Engineer: The target is PEP-CTERM protein-sorting domain-containing protein, from Telluria group.
Target sequence: MLLAFGALATGSAAAAPSFQVNPTGLAPAGNIFTADALNGVSSARVAYTGVGNNYVSNGYIVFSGFSLNSNNVSTADTRVNFDYGLYATFHQDFTCSGILGPGVSCTPTALSLQLWADVGNDNTYNQAVVGTDPSVNFAGAQTQLAWSDFAYNGVGGIDNLGGVFQNVTMSWFLTAEGKDYFFDPDPFYSASFAAFNNTTQGVDCDTVDCTNALDIAITQEGGILDFVAPVPEPGVLGLLGIGLLGMAGVYRRKQR
Starting binder, a 64-residue minibinder: SRIYKVESRDGDIYIFDYDEGILNGMNYFDEEPSKDDDGDDVEEFIFFDSKTGKFHYFKVLREL

Co-folded model of the target and the binder:
């Protein structure tokens, strides 16, 4: 079985912005590095609430490290999974187009996510099974770096071939420790995008072929987490100029 | 076809067959060789152990 990074290609999105990380507060042997994404594997259990078409999800993401332009950043620099582990825990509420099954899609209605450093890299992880949420076997100190409390938009579901997909654009807030880690830009990006999917195996349902599923164990999905560049705002003079010239106005994306 | 001599964190040497995609019962995490910003070959291969949820890294010593 191969775990593949199965990015959900969004053909209209601009490339995710780069950022700099200083790992030395967690790992003195590390170096400042540039990245544009975090890569990882997630596990989640999705359960029907008993009301309408509403489901909840609890899960984790374990990160393998960072990438820049689709190339892994050296672990000699990042120290991820050498001196510290990097993982997230999350809860989501969803409203779906029906009871989950192939061809059913869902929209997040609530989200809570926390990003953690596992100091010493000594946690282990239990994947979801039907009826049982995935869990973290905590060991040693856990340092919170970031959190999210709101989904701006997203989509998830089960495709017509039985694969599970989810992506979300969410709020992003750094802790004090997180500001030392994700140190540039300052202020850091205030929104994050995560995309995870499973196109072959790693999905178990309480029903045959996940038809009318009420309990779905997603044992693993591959994916990425990156950030959303701010949309440039027109300057006051630019806005006035557009208005005076009779608005075929051009929205301009500001480059850093 | 692609065969690599690789080294574990503990210094043990292994032979990895990229087309098989498995080493020590663990699955290769990245299906394509990655490169740094300059396009150089990746210096490490990443494997995922589903039993513990942990990633393992093997330094690429050379292609055979």
């Amino acid at each position: 079985m191969l775990l593949a990074f199965g990015a959900l290609a969004t053909g209209s999105a601009a490339a995710a912005p780069s950022f700099q990380v200083n790992p030395t507060g967690l790992a003195p042997a590390g170096n400042i590095f540039t990245a544009d994404a975090l890569n990882g594997v997630s596990s989640a259990r999705v359960a029907y609430t008993g009301v309408g078409n509403n489901y909840v999800s609890n899960g984790y993401i374990v990160f393998s490290g960072f990438s820049l332009n689709s190339n892994n950043v050296s672990t000699a620099d990042t120290r991820v999974n050498f001196d510290y582990g990097l993982y997230a825990t999350f809860h989501q509420d969803f409203t779906c187009s029906g009871i989950l099954g192939p061809g059913v899609s869902c929209t997040p209605t609530a989200l809570s996510l926390q990003l953690w450093a596992d100091v010493g890299n000594d946690n282990t992880y239990n994947q979801a099974v039907v009826g049982t949420d995935p869990s973290v076997n905590f060991a040693g100190a856990q340092t919170q770096l970031a959190w999210s409390d709101f989904a701006y938009n997203g989509v998830g579901g089960i495709d017509n071939l039985g694969g599970v997909f989810q992506n979300v654009t969410m709020s992003w807030f750094l802790t004090a420790e997180g500001k030392d880690y994700f140190f540039d830009p300052d202020p850091f990006y205030s929104a994050s995008f995560a995309a995870f999917n499973n196109t072959t195996q790693g999905v178990d349902c309480d029903t045959v072929d996940c038809t009318n599923a009420l309990d779905i164990a997603i044992t693993q999905e591959g994916g990425i987490l990156d950030f959303v560049a701010p949309v440039p705002e027109p300057g006051v003079l630019g806005l006035l100029g557009i208005g005076l010239l009779g608005m075929a106005g051009v929205y301009r994306r500001k480059q850093r | 076809s692609r065969i690599y001599k690789v080294e574990s964190r503990d210094g043990d040497i292994y032979i990895f067959d990229y087309d098989e995609g498995i080493l020590n019962g663990m699955n290769y995490f990245d299906e394509e060789p990655s490169k740094d910003d300059d396009g150089d070959d990746v210096e490490e291969f990443i494997f995922f152990d589903s039993k513990t949820g942990k990633f393992h890294y093997f330094k690429v010593l050379r292609e055979l």
Every structure and every change in binding discussed here is computed, not measured. Trial 1 applies F55H to the starting design, in the binder's strand 5. Would F55H make the binder better?

Analyst: Probably not; it looks far worse, so the starting design remains the best design so far. The original F55 lies against the target's V41, V62, F63 and S64. In the model, H55 still reaches V62, F63 and S64 but loses V41. The binder also settles differently, and its E44 gives up a hydrogen bond to the target's T75. A likely reason is that histidine is more polar than phenylalanine, which suits this largely greasy patch less well.

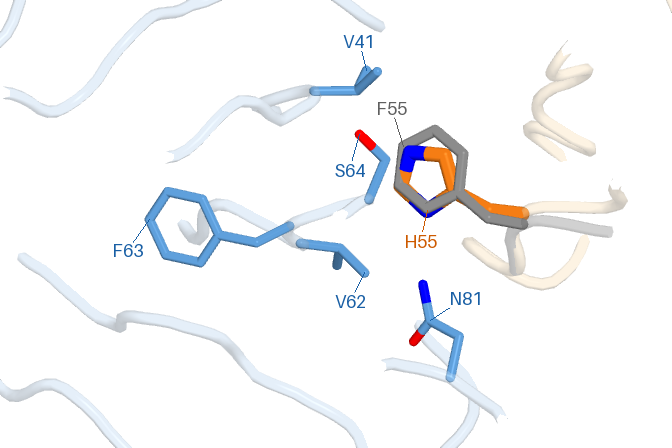
Close-up of F55H, with the old side chain in gray, the new one in orange and the target's V41, V62, F63, S64 and N81 in blue. These views use one predicted model apiece and draw its polar contacts as dashes; the text follows the consensus of the predictions, so the two can differ.

Engineer: Trial 2 returns to the starting design and applies N27R, in the binder's strand 3. What would you expect if N27R were tested against the target?

Analyst: Expect much weaker binding, likely, so N27R is not carried forward. N27 sits at the margin of the interface, with only slight contact to the target's M1. With R27, the model finds no placement of the binder that it can trust, so there are no new contacts to read. Arginine is longer than asparagine and carries a positive charge, and perhaps that is hard to accommodate here, but this is only an inference.

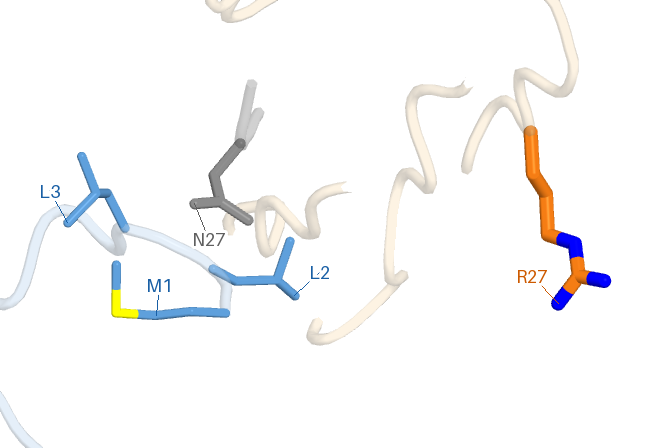
Close-up of N27R, with the variant laid onto the earlier design's pose and the target's M1, L2 and L3 drawn.

Engineer: Trial 3 makes two substitutions together on the starting design, D36E + I46A. D36 is in strand 3 and I46 in strand 4. Should the pair be considered a gain-of-binding variant?

Analyst: No, it is predicted to lose binding, and by a wide margin; the starting design stands. D36 has no lasting contact with the target, while I46 only grazes the target's S64 and N72. The double variant yields no dependable pose. I46A trims a bulky greasy side chain to a small one, which could cost support, but the two changes were made together, so neither can be blamed alone.

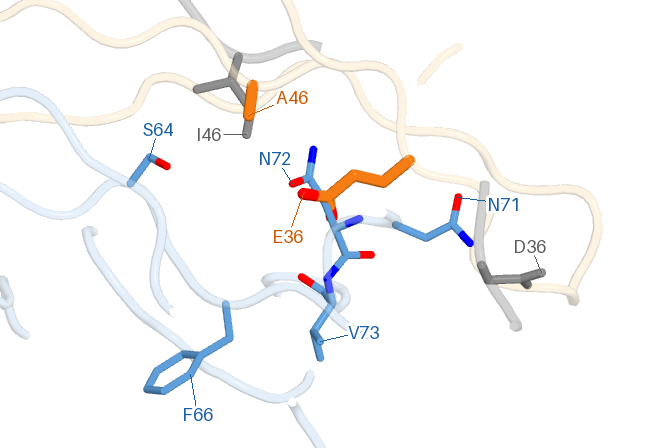
Close-up of D36E + I46A, with the variant laid onto the earlier design's pose and the target's S64, F66, N71, N72 and V73 drawn.

Engineer: Trial 4 applies S50T to the starting design, in a binder loop. Would you keep the S50T variant or drop it?

Analyst: Either way; predicted binding doesn't shift appreciably, and the starting design is kept. S50 makes light contact with the target's Q127 and Q220, and T50 does the same, although the modelled binder moves somewhat. Serine and threonine are both small and carry a hydroxyl, so a similar result is plausible at such a lightly used position.

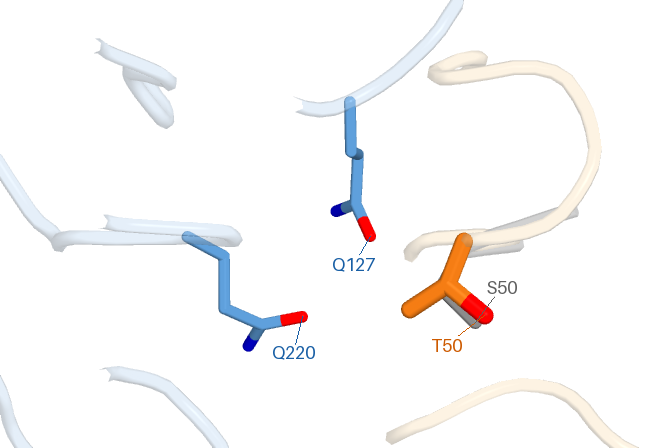
Close-up of S50T, with the target's Q127 and Q220 drawn.

Engineer: Trial 5 applies D30T to the starting design, in strand 3. Does D30T favour binding or disfavour it?

Analyst: It disfavours it strongly, according to the prediction, and the substitution is set aside. D30 has only a faint contact with the target's N72, and once it becomes T30 the model no longer gives a convincing arrangement. The swap removes a negative charge, but so slight a starting contact doesn't explain so large a drop.

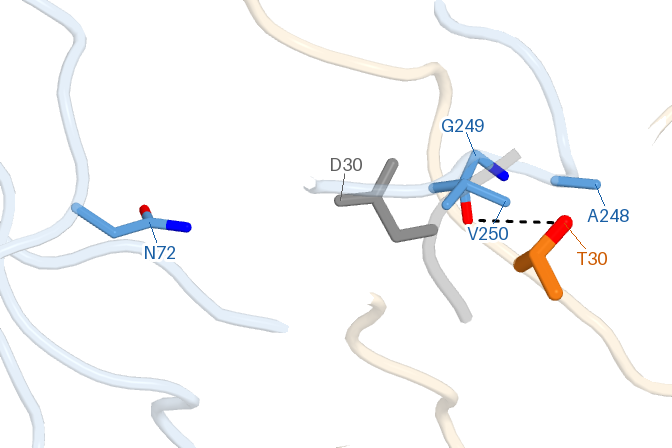
Close-up of D30T, with the target's N72, A248, G249 and V250 drawn.

Engineer: Trial 6 goes back to position 55 of the starting design, this time with F55L. Would F55L make the binder better?

Analyst: Probably not; it looks far worse, and F55 stays. The phenylalanine covers the target's V41, V62, F63 and S64, whereas the L55 variant has no reliably modelled pose. Leucine is greasy but smaller and has no ring. Histidine, in trial 1, has a ring but is more polar. Taken together, the two results suggest that this site wants a side chain both aromatic and nonpolar.

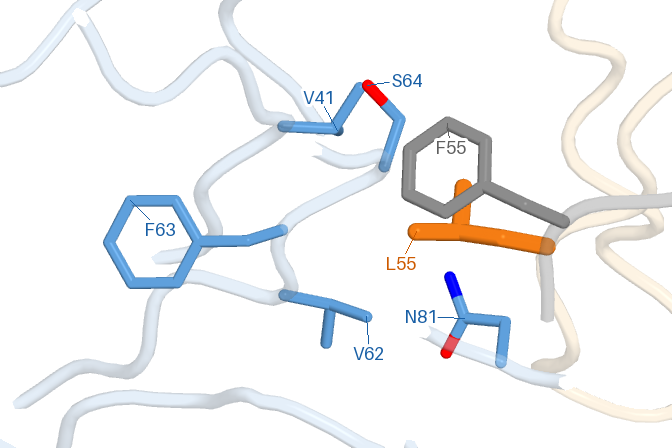
Close-up of F55L, with the variant laid onto the earlier design's pose and the target's V41, V62, F63, S64 and N81 drawn.

Engineer: Trial 7 combines D37E + E44D on the starting design. D37 is in a loop and E44 in strand 4. What would you expect if both were tested against the target?

Analyst: Expect roughly unchanged binding, so the starting design is still the reference. Neither D37 nor E37 holds on to the target. E44 hydrogen-bonds to the target's T75, and the shorter D44 does not. The binder also shifts, and its R9 loses a hydrogen bond to the backbone of the target's N81. Those losses would suggest a penalty, yet none is predicted, and the contacts don't say why.

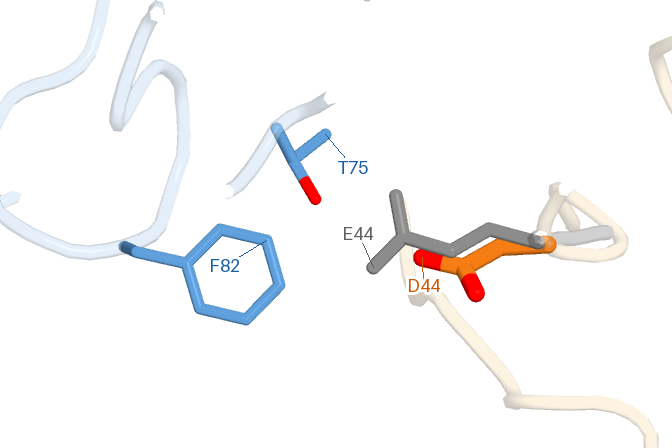
Close-up of E44D, with the target's T75 and F82 drawn.

Engineer: Trial 8 applies F29A to the starting design, in strand 3. Should F29A be considered a gain-of-binding variant?

Analyst: No, binding is predicted to be neutral, and F29 is retained. F29 rests against the target's G40, V41 and S64; A29 is too small to keep any of that. The binder takes up a somewhat different position, which may make up for the loss, though the listed contacts don't show how.

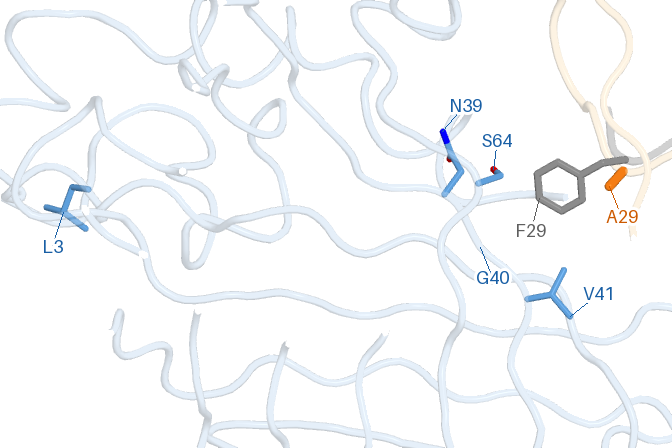
Close-up of F29A, with the target's L3, N39, G40, V41 and S64 drawn.

Engineer: Trial 9 applies D36L to the starting design, in strand 3. Would you keep the D36L variant or drop it?

Analyst: Drop it; predicted binding suffers badly. D36 makes no stable contact with the target, and L36 leaves the model without a credible pose. The change replaces a charged side chain with a greasy one, but with no contact lost, the interface itself offers no explanation. The starting design goes forward again.

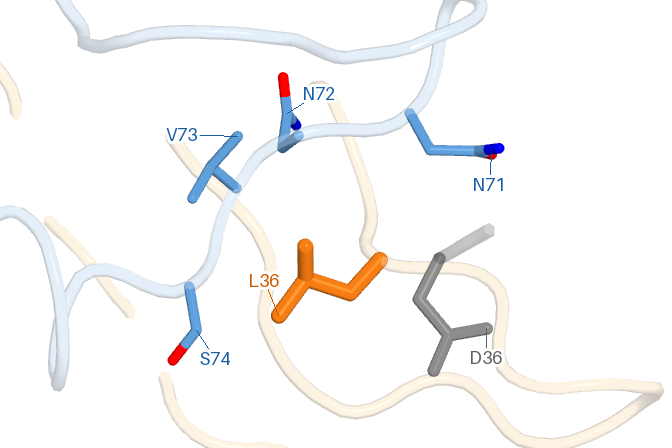
Close-up of D36L, with the variant laid onto the earlier design's pose and the target's N71, N72, V73 and S74 drawn.

Engineer: Trial 10 applies E32M + D40N to the starting design. E32 is in strand 3 and D40 in strand 4. Does the pair favour binding or disfavour it?

Analyst: It favours it, with a large predicted gain, so both substitutions are carried forward in a new best design so far. E32 has no settled contact with the target, whereas M32 lies against the target's N72 and T75. Position 40 touches nothing before or after. The binder also shifts: the backbones of its E31 and P33 gain hydrogen bonds to the target's N72 and S74, P33 nestles against N72, and F29 gives up G40. Methionine's long, uncharged side chain plausibly helps, but the pair was not separated, so the credit can't be assigned.

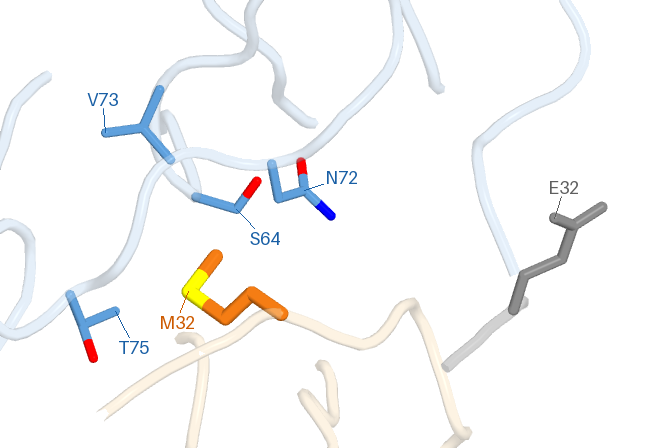
Close-up of E32M, with the old binder laid onto the new pose and the target's S64, N72, V73 and T75 drawn.

Engineer: Trial 11 builds on that design with F48S, in strand 4. Would F48S make the binder better?

Analyst: Probably not; it looks worse, and F48 is kept. F48 covers the target's V41 and Q220, while S48 has only passing contact with them. The binder's F29 and F55 both pick up the target's G40, but its K54 loses a hydrogen bond to N121. Serine is small and polar, so it probably can't replace the surface that phenylalanine buries.

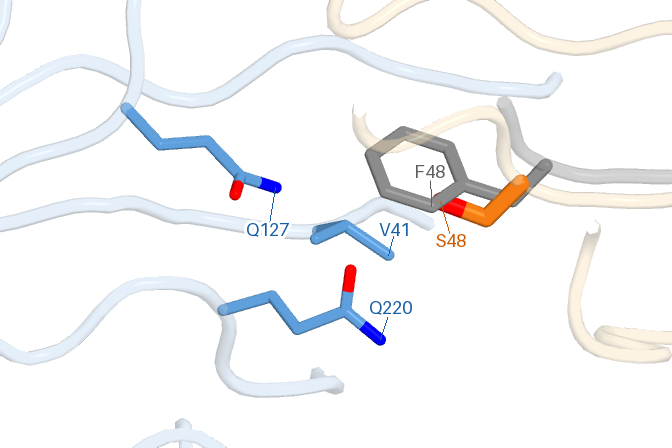
Close-up of F48S, with the target's V41, Q127 and Q220 drawn.

Engineer: Trial 12 applies Y57E to the best design so far, in strand 5. What would you expect if Y57E were tested against the target?

Analyst: Expect much weaker binding, likely, so Y57 remains. This tyrosine does two jobs: it lies against the target's T75, N81 and F82, and it hydrogen-bonds to N81 and to the backbone of S64. With E57 the model can't commit to a pose. Glutamate has no ring and adds a negative charge, so it is likely a poor stand-in for tyrosine's mix of aromatic surface and hydroxyl.

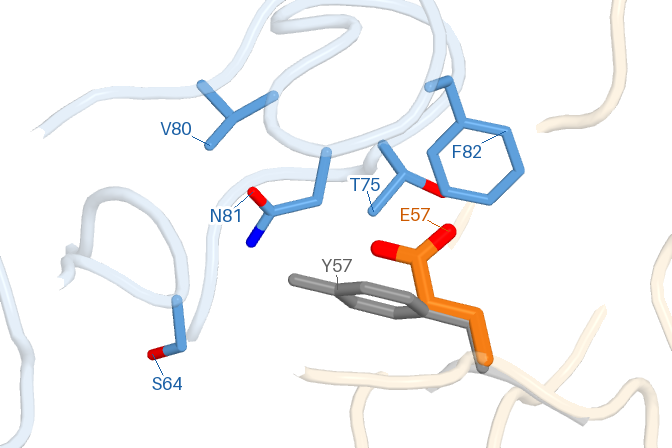
Close-up of Y57E, with the variant laid onto the earlier design's pose and the target's S64, T75, V80, N81 and F82 drawn.

Engineer: Trial 13 applies D38N to the best design so far, in a loop. Should D38N be considered a gain-of-binding variant?

Analyst: Yes, it is predicted to gain binding, and N38 joins M32 and N40 in the best design so far. Neither D38 nor N38 has a lasting contact with the target. The one recorded gain is elsewhere, where the binder's F55 now also meets the target's G40. The substitution removes a negative charge, but how that would improve binding is not evident from the contacts.

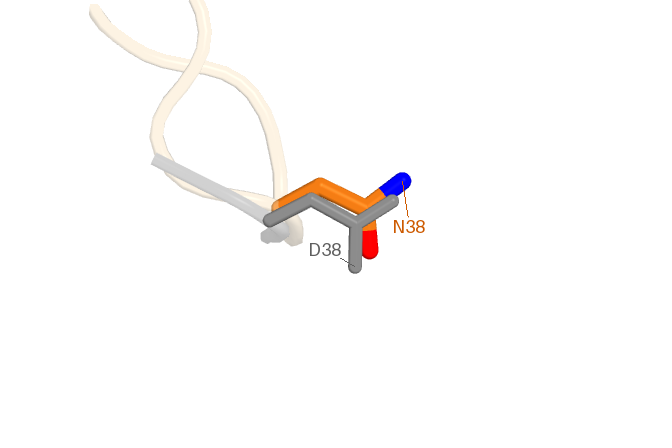
Close-up of D38N, where no target residue is close enough to be drawn.

Engineer: Trial 14 applies S34H to this updated design, in strand 3. Would you keep the S34H variant or drop it?

Analyst: Drop it; predicted binding suffers. S34 hydrogen-bonds to the target's T75, and H34 bonds to S74 instead. M32 gains contact with S74, but the binder's P33 loses its contact with S74 and its backbone pairing with T75, and K35 comes away from A76. Histidine is much bulkier than serine, and that may disturb this closely fitted stretch.

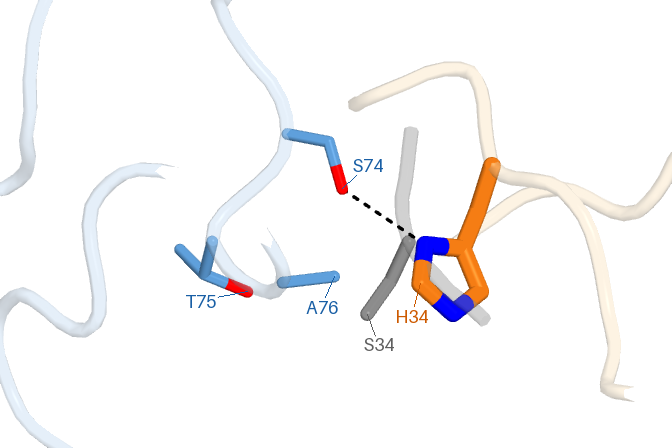
Close-up of S34H, with the target's S74, T75 and A76 drawn.

Engineer: Trial 15 applies E44L to the best design so far, in strand 4. Does E44L favour binding or disfavour it?

Analyst: It favours it, by prediction, and L44 is carried forward. E44 hydrogen-bonds to the target's T75; L44 gives that up and lies against T75 and F82. A greasy side chain probably suits the neighbouring phenylalanine better than a charged one.

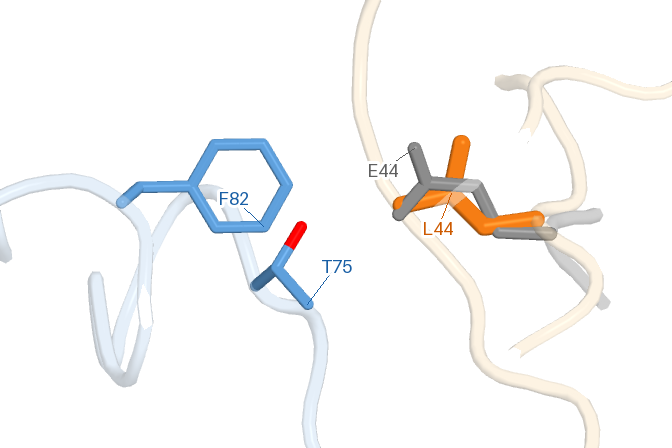
Close-up of E44L, with the target's T75 and F82 drawn.

Engineer: Which design is the overall best, then?

Analyst: The one carrying E32M + D38N + D40N + E44L, predicted to bind far better than the starting design.
Best design: SRIYKVESRDGDIYIFDYDEGILNGMNYFDEMPSKDDNGNDVELFIFFDSKTGKFHYFKVLREL

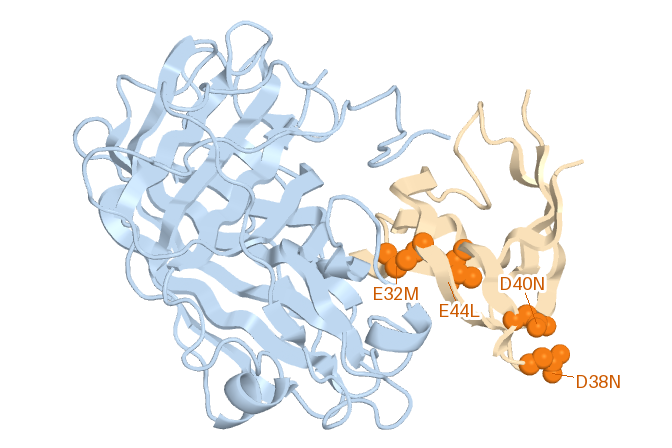
The whole final complex, with the target in pale blue, the binder in pale orange and the side chains that differ from the start as orange spheres.

Engineer: What does this target want from a binder?

Analyst: The predictions favor a mostly nonpolar, aromatic core. Position 55 needs phenylalanine against the target's G40, V41, V62, F63 and S64; histidine and leucine both fare far worse. Position 48 also favors phenylalanine over serine, against V41 and Q220. Position 57 wants tyrosine, for both its ring and its hydrogen bonds, and not glutamate.

Beside that core, leucine at 44 is favored next to T75 and F82, while the hydrogen bond it replaces seems dispensable. Methionine at 32 looks useful against N72 and T75, though it was only tried with D40N. At 34, small serine is preferred to histidine.

Contact alone is an incomplete guide. F29A looked neutral in the starting design, though F29 touches more of the target in the best one and was not retested there. D30T and D36L fared far worse despite little or no contact lost, so those aspartates are best left alone, as is N27, where arginine did badly. In the best model, the binder's D30 forms a salt bridge with the target's R253, and E31 and E43 do so with R256. Keeping those acids is sensible, though only D30 was tested, and that was before its salt bridge appeared.